User: The target is a GlcG/HbpS family heme-binding protein from Acinetobacter.

Target sequence: MIGFEQSFELIHCAIKVAREEQFKPMAIVVVDTSGNIVCSGRDNGANFMRHEIAYGKAVAAIGMQTNTRQLVKKSQDMPVFFNSIATAIDKPFIPQTGAILICKEDDVIGAIGASGGTGDQDEMILVKAIEHLKLSWK

Starting minibinder: DKDKYFIRIEATANSKDSNYNYSFYFNLGDDTYMRMMIYYKDGKLKFVFYFYAPDKEDIKEFKRLVFRILKFFGGDDDIEDFDVEVEELKKS

Structure prediction before any mutation:
Amino acid sequence: MIGFEQSFELIHCAIKVAREEQFKPMAIVVVDTSGNIVCSGRDNGANFMRHEIAYGKAVAAIGMQTNTRQLVKKSQDMPVFFNSIATAIDKPFIPQTGAILICKEDDVIGAIGASGGTGDQDEMILVKAIEHLKLSWK
Amino acid sequence: DKDKYFIRIEATANSKDSNYNYSFYFNLGDDTYMRMMIYYKDGKLKFVFYFYAPDKEDIKEFKRLVFRILKFFGGDDDIEDFDVEVEELKKS
Repeated sequence: MIGFEQSFELIHCAIKVAREEQFKPMAIVVVDTSGNIVCSGRDNGANFMRHEIAYGKAVAAIGMQTNTRQLVKKSQDMPVFFNSIATAIDKPFIPQTGAILICKEDDVIGAIGASGGTGDQDEMILVKAIEHLKLSWK
Repeated sequence: DKDKYFIRIEATANSKDSNYNYSFYFNLGDDTYMRMMIYYKDGKLKFVFYFYAPDKEDIKEFKRLVFRILKFFGGDDDIEDFDVEVEELKKS
């Protein structure tokens, strides 16, 4: 399971990448394997909705055990099912690009989601942060 | 049954371009958590840390973690001249 120090370092690194790339301000959320927040961060200018969206993406990644890019087409194909999930769980659930699984070797240890830019930008800063800390992702 | 200890740490620092508005929540299990807020106020960057600890030894670990976090900002974010105050609130 991912610890708080790694979660903080991931969030800090991802926000720095977003600033260097001159993306819009990001909110970033790390959840554990149960979908509970371990650590969350929000850069200046990212409003509360950015936090909720990032959180919902991370929940979707960990709950569906895949990065959220893989969920976009499925959610479009089965909207009643995906909306039912969002109603059934007591957490946000947003199956949109911008969240990935955090892995150590072959083990999923959590998920990380971002909101602020495009979905591709949101995903890119997370991938770079994970790779900087020498972790794996999927 | 162990006493819970409450600790609040504040730091202020100078920053050239810092525009931070960070809220961090650290879940440590068993109702143990840390909240960290980082924001810009009155021309300075302010860090506020709250920690609830079930054990006195956890206070030492919390302080060590806080200084590591501050070191990350001091090393990579052009933030300098940290002024740190520690307020320990004990529960009887």

Advisor: Every structure and binding effect here comes from computation, not measurement.

User: What does S23F+F24N+Y25F+F72M do? Binder Phe24 rests against target Phe8, Ile11 and Gly41, and binder Phe72 against target Phe8 and Glu9. Binder Ser23 and Tyr25 only graze a target strand.

Advisor: It is predicted to weaken binding, so the starting design remains the running best. No reliable pose emerges. Replacing the ring at 24 with a polar amide is a plausible cause, though four mutations share the result.

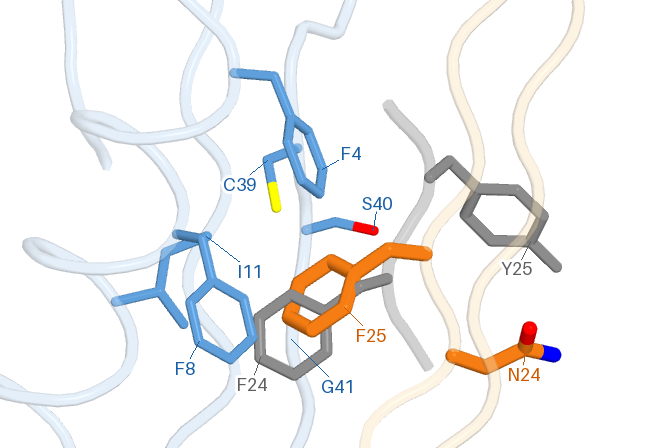
F24N and Y25F near target Phe4, Phe8, Ile11 and Ser40, with old side chains gray, new ones orange and target residues blue. Here and below, any dashes link polar atoms that lie close in one sampled model; a bond that most other predictions lack is treated as absent in the text.

User: And Y22L+S23D+Y25F, all on the binder's second strand? Tyr22 lies against target His12, Ile15 and Asp43, while Ser23 and Tyr25 skim the target from Val38 to Arg42.

Advisor: This variant is expected to be a stronger binder and becomes the running best. Leu22 keeps target Ile15 and Asp43. Asp23 forms a salt bridge and a backbone hydrogen bond with target Arg42, and Phe25 meets target Ile37 while its backbone bonds to target Ser40. Together, the mutations probably improve pairing between the two strands.

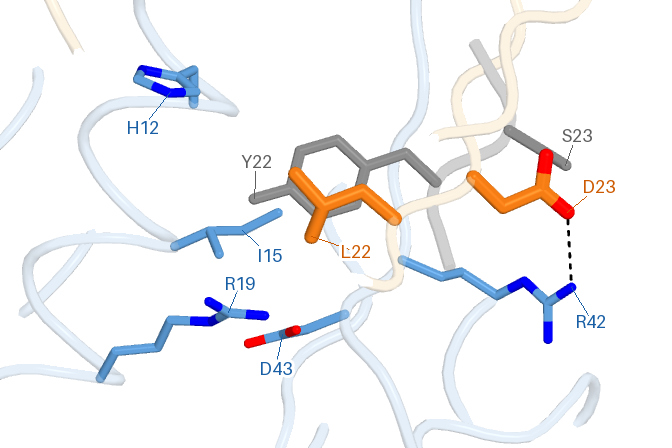
Y22L and S23D with target His12, Ile15, Arg19, Arg42 and Asp43.

User: What about L28K+M36L? Binder Leu28 touches target Phe4, and Met36, on the binder's third strand, touches target Phe8.

Advisor: The pair is predicted to strengthen binding and is carried forward. Both new residues keep those partners, while binder Asp23 loses its salt bridge. The contacts don't clearly explain the gain.

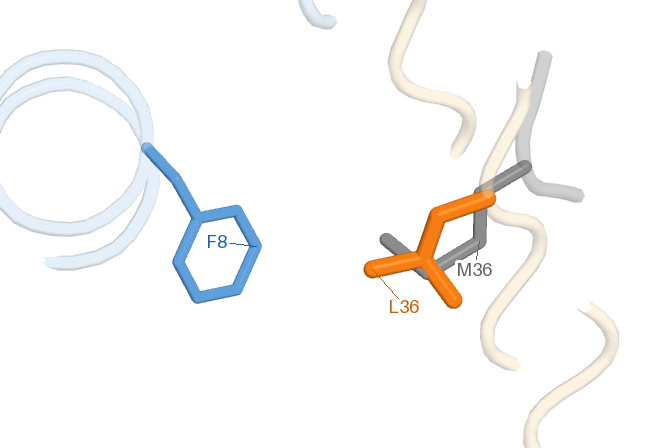
M36L beside target Phe8.

User: Binder Ser15 sits in a loop with no lasting target contact. What happens with S15E?

Advisor: A much weaker binder is expected, so the running best stands. The complex has no dependable pose, and the old contacts offer no explanation.

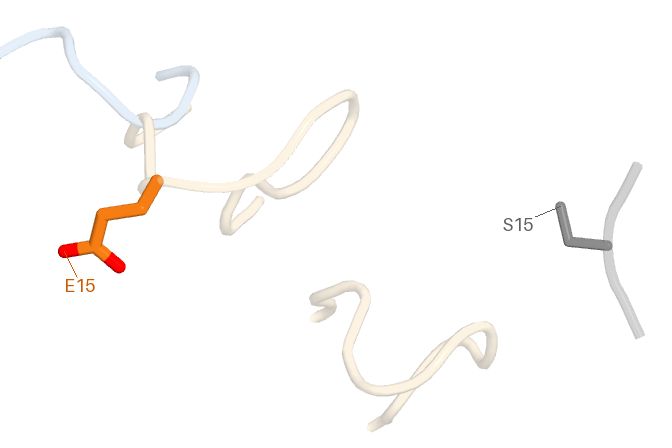
S15E overlaid on the earlier design's pose, with no target residue near enough to draw.

User: How does N21G+N27K fare? Binder Asn21 leans on target Asn44 and pairs with its backbone. Binder Asn27 leans on target Ile37 and pairs with the backbone of target Val38.

Advisor: It is predicted to weaken binding greatly and is dropped. Both backbone bonds survive and Lys27 still reaches target Ile37, but Gly21 gives up the packing against target Asn44. Glycine may loosen the strand in this particular sequence, though so small a contact change hardly explains the loss.

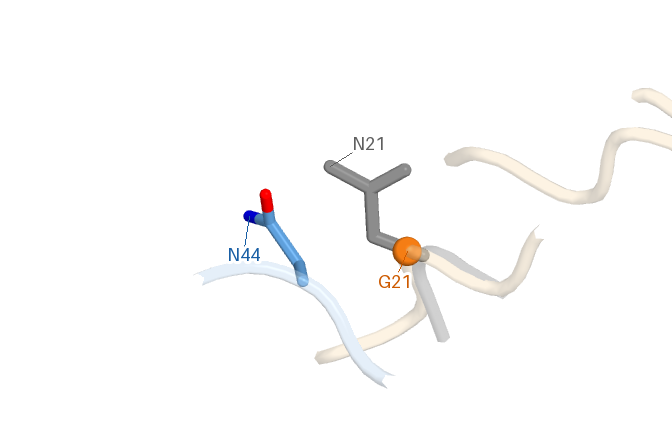
N21G beside target Asn44.

User: Take D23E+M37D+F73Y+G75K. Binder Asp23 pairs with the backbone of target Arg42, and Phe73, on the binder's helix, meets target Phe8 and His12. Binder Met37 and Gly75 have no regular target partner.

Advisor: These mutations are predicted to strengthen binding, and all four join the running best. Glu23 lies along target Arg42 and restores the salt bridge. Tyr73 keeps its packing and adds a hydrogen bond to target His12, while binder Asp77 engages target His12 and Lys16. Glutamate's longer reach and tyrosine's hydroxyl may both help, but neither is tested alone.

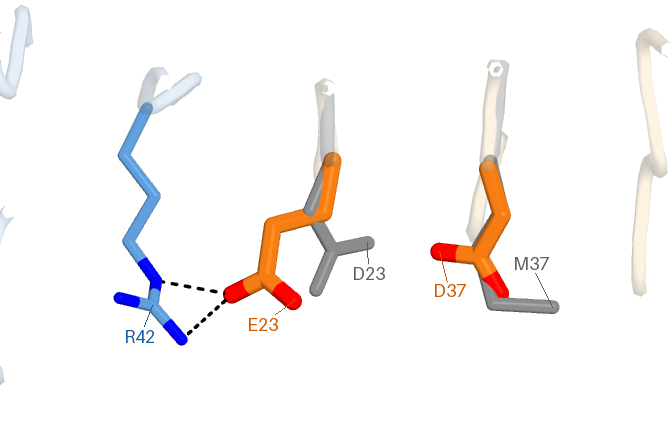
D23E and M37D with target Arg42.

User: Binder Lys28 rests on target Phe4. What does K28E do?

Advisor: The variant is expected to be a weaker binder, so lysine stays. Glu28 leaves target Phe4, and binder Asp77 loses its links to target His12 and Lys16. Leucine and lysine both offer more hydrocarbon, so a carboxylate may be a poor neighbor for that ring.

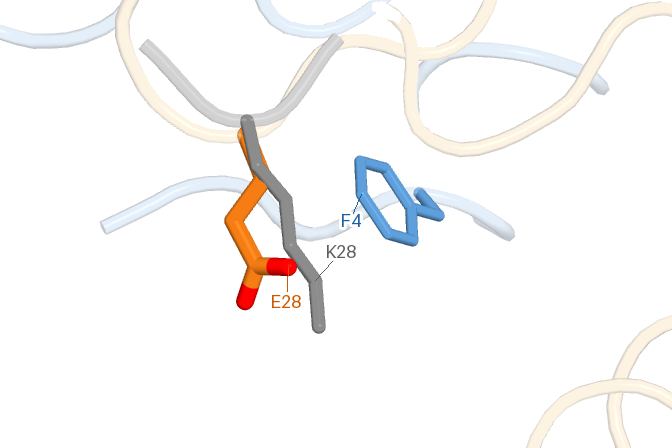
K28E beside target Phe4.

User: What of N21G+Y33T? Binder Asn21 contacts target Asn44, and Tyr33, on the binder's third strand, contacts target Phe4.

Advisor: Predicted binding is about the same, and neither mutation is kept. Gly21 retains the backbone bond. Thr33 loses target Phe4, but binder Phe62 picks it up, perhaps compensating. Glycine at 21 is evidently tolerable in some settings.

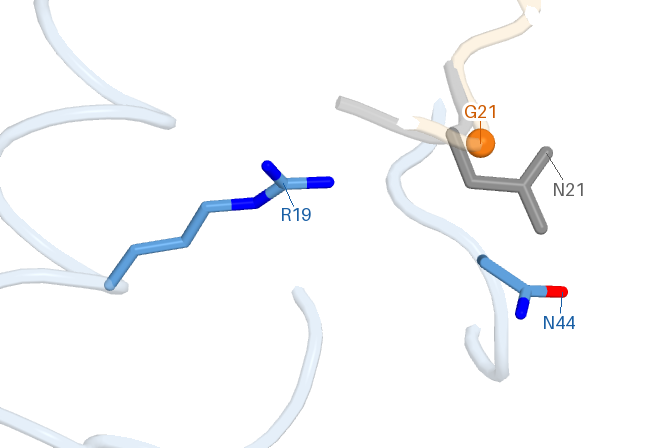
N21G with target Arg19 and Asn44.

User: And D31K, reversing a charge in a binder loop with no stable target contact?

Advisor: Binding is expected to be essentially unchanged, so Asp31 remains. Lysine finds no partner either, which probably explains the indifference.

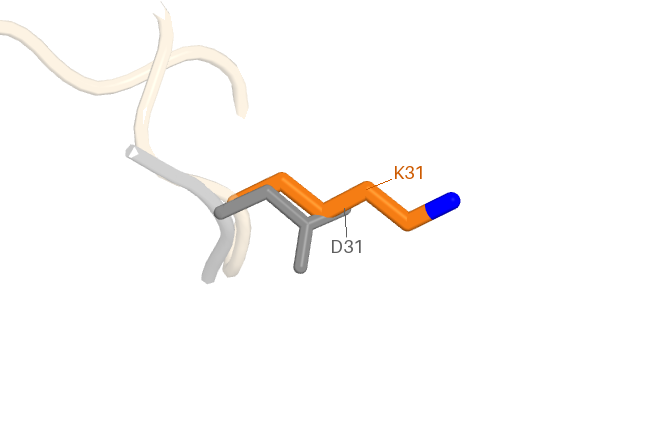
D31K, with no target residue close enough to show.

User: Phe51, on the binder's fourth strand, also lacks a target partner. How does F51I do?

Advisor: It is predicted to strengthen binding and gives a new running best. Ile51 stays off the interface. Elsewhere, binder Asn27 gains a hydrogen bond to the backbone of target Ile37, and binder Phe62 takes over from Lys28 and Tyr33 against target Phe4. The effect seems indirect, perhaps through repacking within the binder.

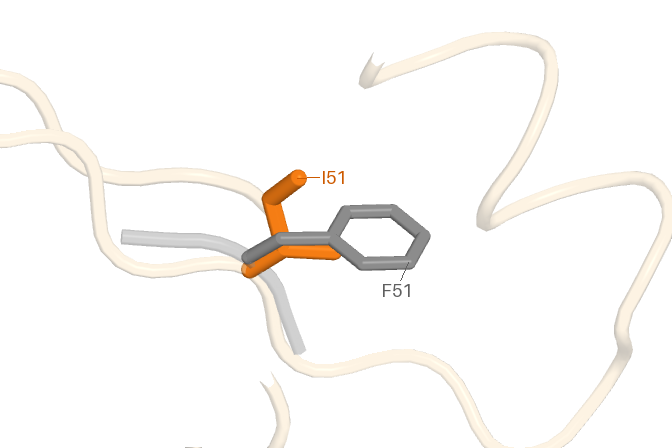
F51I, with no target residue within drawing range.

User: What about I9A? Ile9 is on the binder's first strand, without a persistent target contact.

Advisor: This mutation is predicted to weaken binding and is left behind. Ala9 makes no target contact either, although binder Glu61 now reaches target Phe4. Trimming a large hydrophobic side chain may undermine the fold behind the interface.

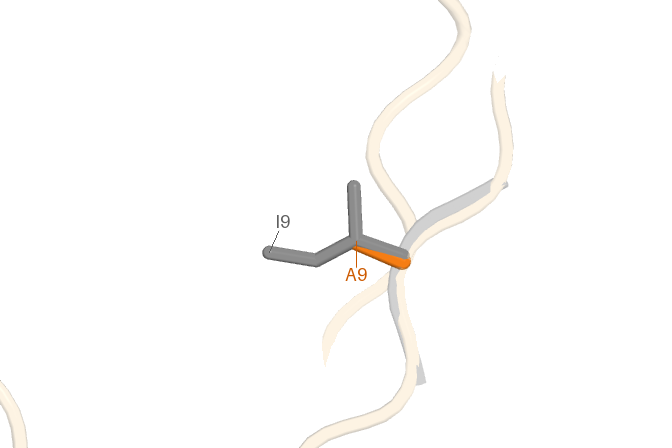
I9A, with no target residue near enough to appear.

User: Consider F25E+L65I+F72R+Y73E. Binder Phe25 pairs with the backbone of target Ser40. On the binder's helix, Leu65 touches target Phe4, Phe72 covers target Phe8, Glu9 and His12, and Tyr73 meets target Phe8 and His12.

Advisor: It is expected to be a far weaker binder, leaving the running best in place. Glu25 and Ile65 keep their predecessors' contacts. Arg72 forms salt bridges with target Glu5 and Glu9, and Glu73 hydrogen-bonds to target His12, but neither covers target Phe8. The new charge pairs probably cannot repay the lost hydrophobic burial.

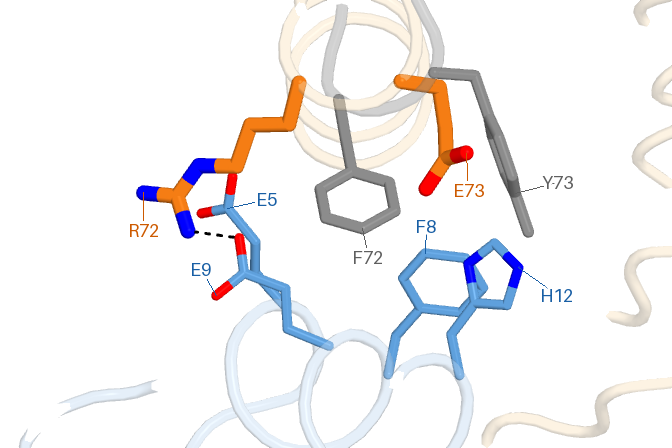
F72R and Y73E with target Glu5, Phe8, Glu9 and His12.

User: And L22A+F26D+E61I+I69V? Binder Leu22 contacts target Ile15 and Asp43, and binder Phe26 sits among target Phe4, Phe8 and Cys39. Binder Glu61 brushes target Phe4, and binder Ile69 meets target Phe8.

Advisor: The set is predicted to weaken binding sharply and is discarded. No trustworthy pose is available for reading contacts. Aspartate in the hydrophobic site of Phe26 is a likely liability, and the smaller residues at 22 and 69 may add to it.

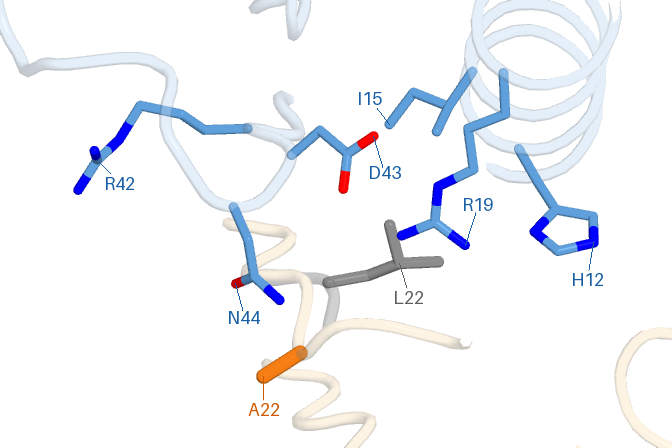
L22A with nearby target residues, including His12, Ile15 and Asp43.

User: Tyr20, in a binder loop, just grazes target Lys16 and Arg19. What does Y20L change?

Advisor: Predicted binding holds about level, and tyrosine stays. Leu20 only brushes target Arg19, so neither side chain seems to contribute much.

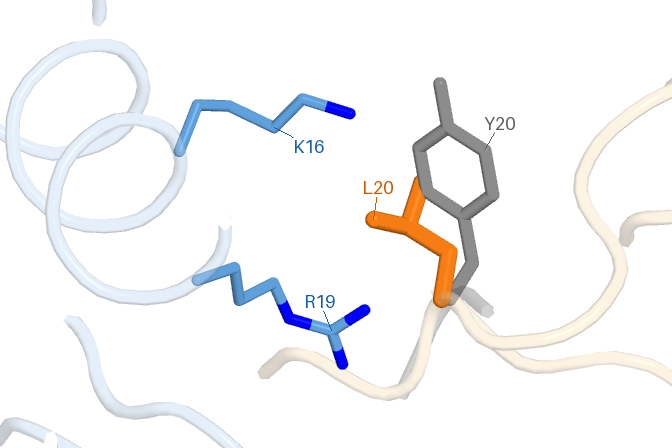
Y20L with target Lys16 and Arg19.

User: How about E23A+F24W+N27A+F72E? Binder Glu23 forms a salt bridge with target Arg42, and binder Phe24 touches target Phe8, Ile11 and His12. Binder Asn27 engages target Ile37 and Val38, while binder Phe72 covers target Phe8, Glu9 and His12.

Advisor: A much weaker binder is expected, and nothing is carried forward. The alanines preserve backbone pairing but lose the salt bridge and the contacts with target Ile37. Glu72 brings a negative charge close to target Glu9. Trp24 additionally reaches target Cys39 and Gly41, while binder Leu22 slips off target Ile15. Repulsion, crowding and lost polar contacts could each contribute.

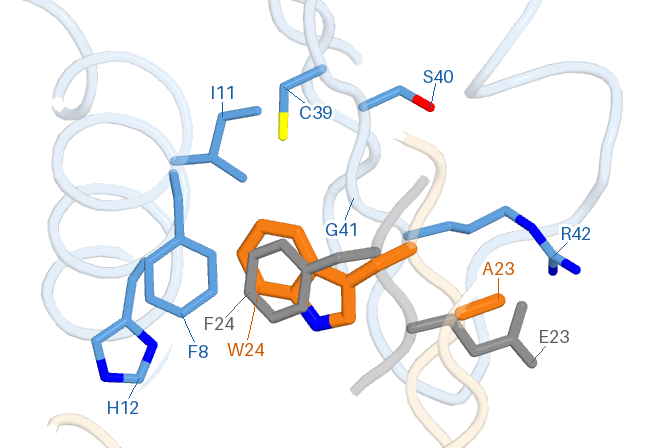
F24W and E23A with target residues including Phe8, Ile11, His12 and Arg42.

User: Binder Arg68 lies against target Glu5 in a salt bridge. What happens with R68K?

Advisor: No real change in binding is predicted, so arginine remains. Lys68 makes the same contacts, suggesting that either long, positive side chain serves.

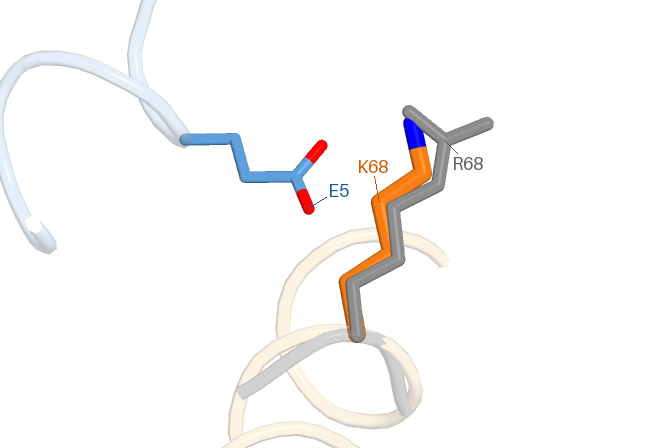
R68K beside target Glu5.

User: What does D17L+N21G+N27K+F72I do? Binder Asp17 forms a salt bridge with target Lys16. Binder Asn21 meets target Asn44, binder Asn27 meets target Ile37 and Val38, and binder Phe72 covers target Phe8, Glu9 and His12.

Advisor: It is expected to bind about as well as the running best, which stands. Ile72 covers the same residues, suggesting that an aliphatic side chain can serve there. Backbone pairing persists, but the salt bridge goes, as does the hydrogen bond from binder Tyr73 to target His12. N21G+N27K was very costly earlier, so its effect apparently depends on the surrounding sequence, in a way the contacts don't explain.

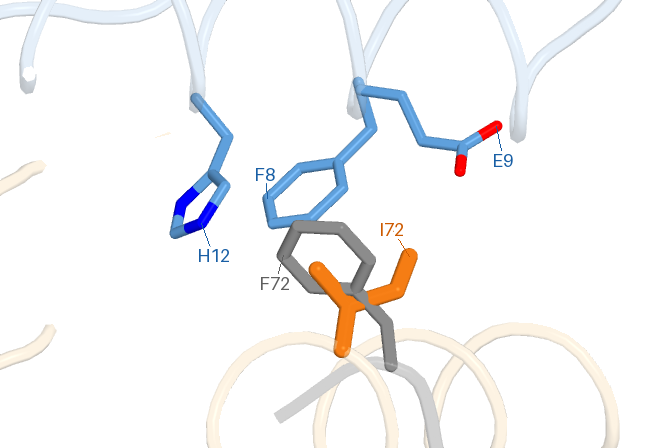
F72I with target Phe8, Glu9 and His12.

User: And L65F+Y73L? Binder Leu65 touches target Phe4, while binder Tyr73 lies against target Phe8 and His12, hydrogen-bonding to the latter.

Advisor: The pair is predicted to weaken binding substantially and is not kept. Leu73 retains the packing without the hydrogen bond, Phe65 touches target Phe4 and Glu5, and binder Asn27 loses target Ile37. The previous variant tolerated losing that hydrogen bond, so the missing ring at 73 or extra bulk at 65 may matter more.

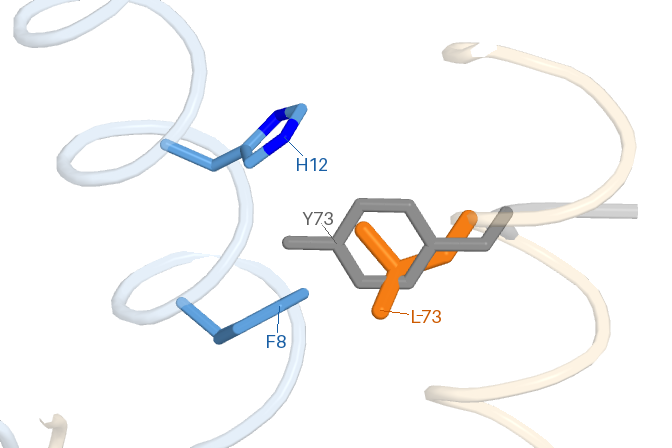
Y73L with target Phe8 and His12.

User: Which design is best overall?

Advisor: The one carrying Y22L+S23E+Y25F+L28K+M36L+M37D+F51I+F73Y+G75K. It is expected to be a far stronger binder than the start, and its interface is predicted with confidence.

Its sequence: DKDKYFIRIEATANSKDSNYNLEFFFNKGDDTYMRLDIYYKDGKLKFVFYIYAPDKEDIKEFKRLVFRILKFYGKDDDIEDFDVEVEELKKS

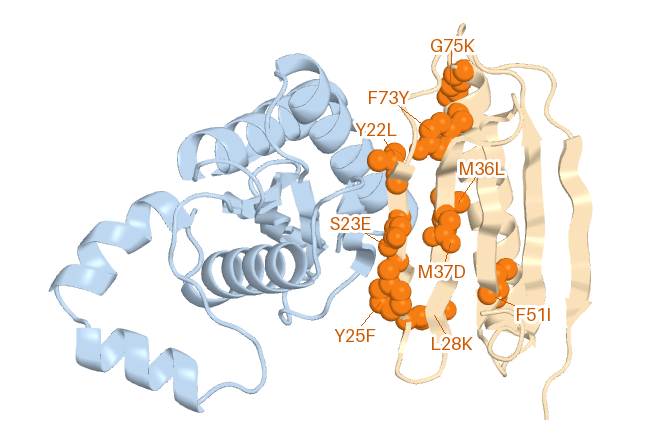
The whole final complex, with the target pale blue, the binder pale orange and side chains that differ from the start as orange spheres.

User: What does this target want from a binder?

Advisor: The predictions favor a binder strand whose positions 21, 23, 25 and 27 pair with the backbones of target Asn44, Arg42, Ser40 and Val38. Between them, hydrophobic Leu22, Phe24 and Phe26 cover target Phe4, Phe8, Ile11 and Ile15. The binder's helix completes that cover with Phe62, Leu65, Ile69, a hydrophobic residue at 72 and an aromatic one at 73, where tyrosine can also bond to target His12. Around this patch, the favored design matches charges: binder Glu23 with target Arg42, arginine or lysine at 68 with target Glu5, and, less essentially, binder Asp17 with target Lys16.

The predictions disfavor variants with small polar or charged residues at binder positions 24, 26, 72 and 73, though that evidence comes from combined mutations. They also argue against L65F+Y73L, glutamate at 15 or 28, and alanine at 9, and make N21G+N27K risky. Away from the interface, they favor keeping binder Ile9 and placing isoleucine at 51.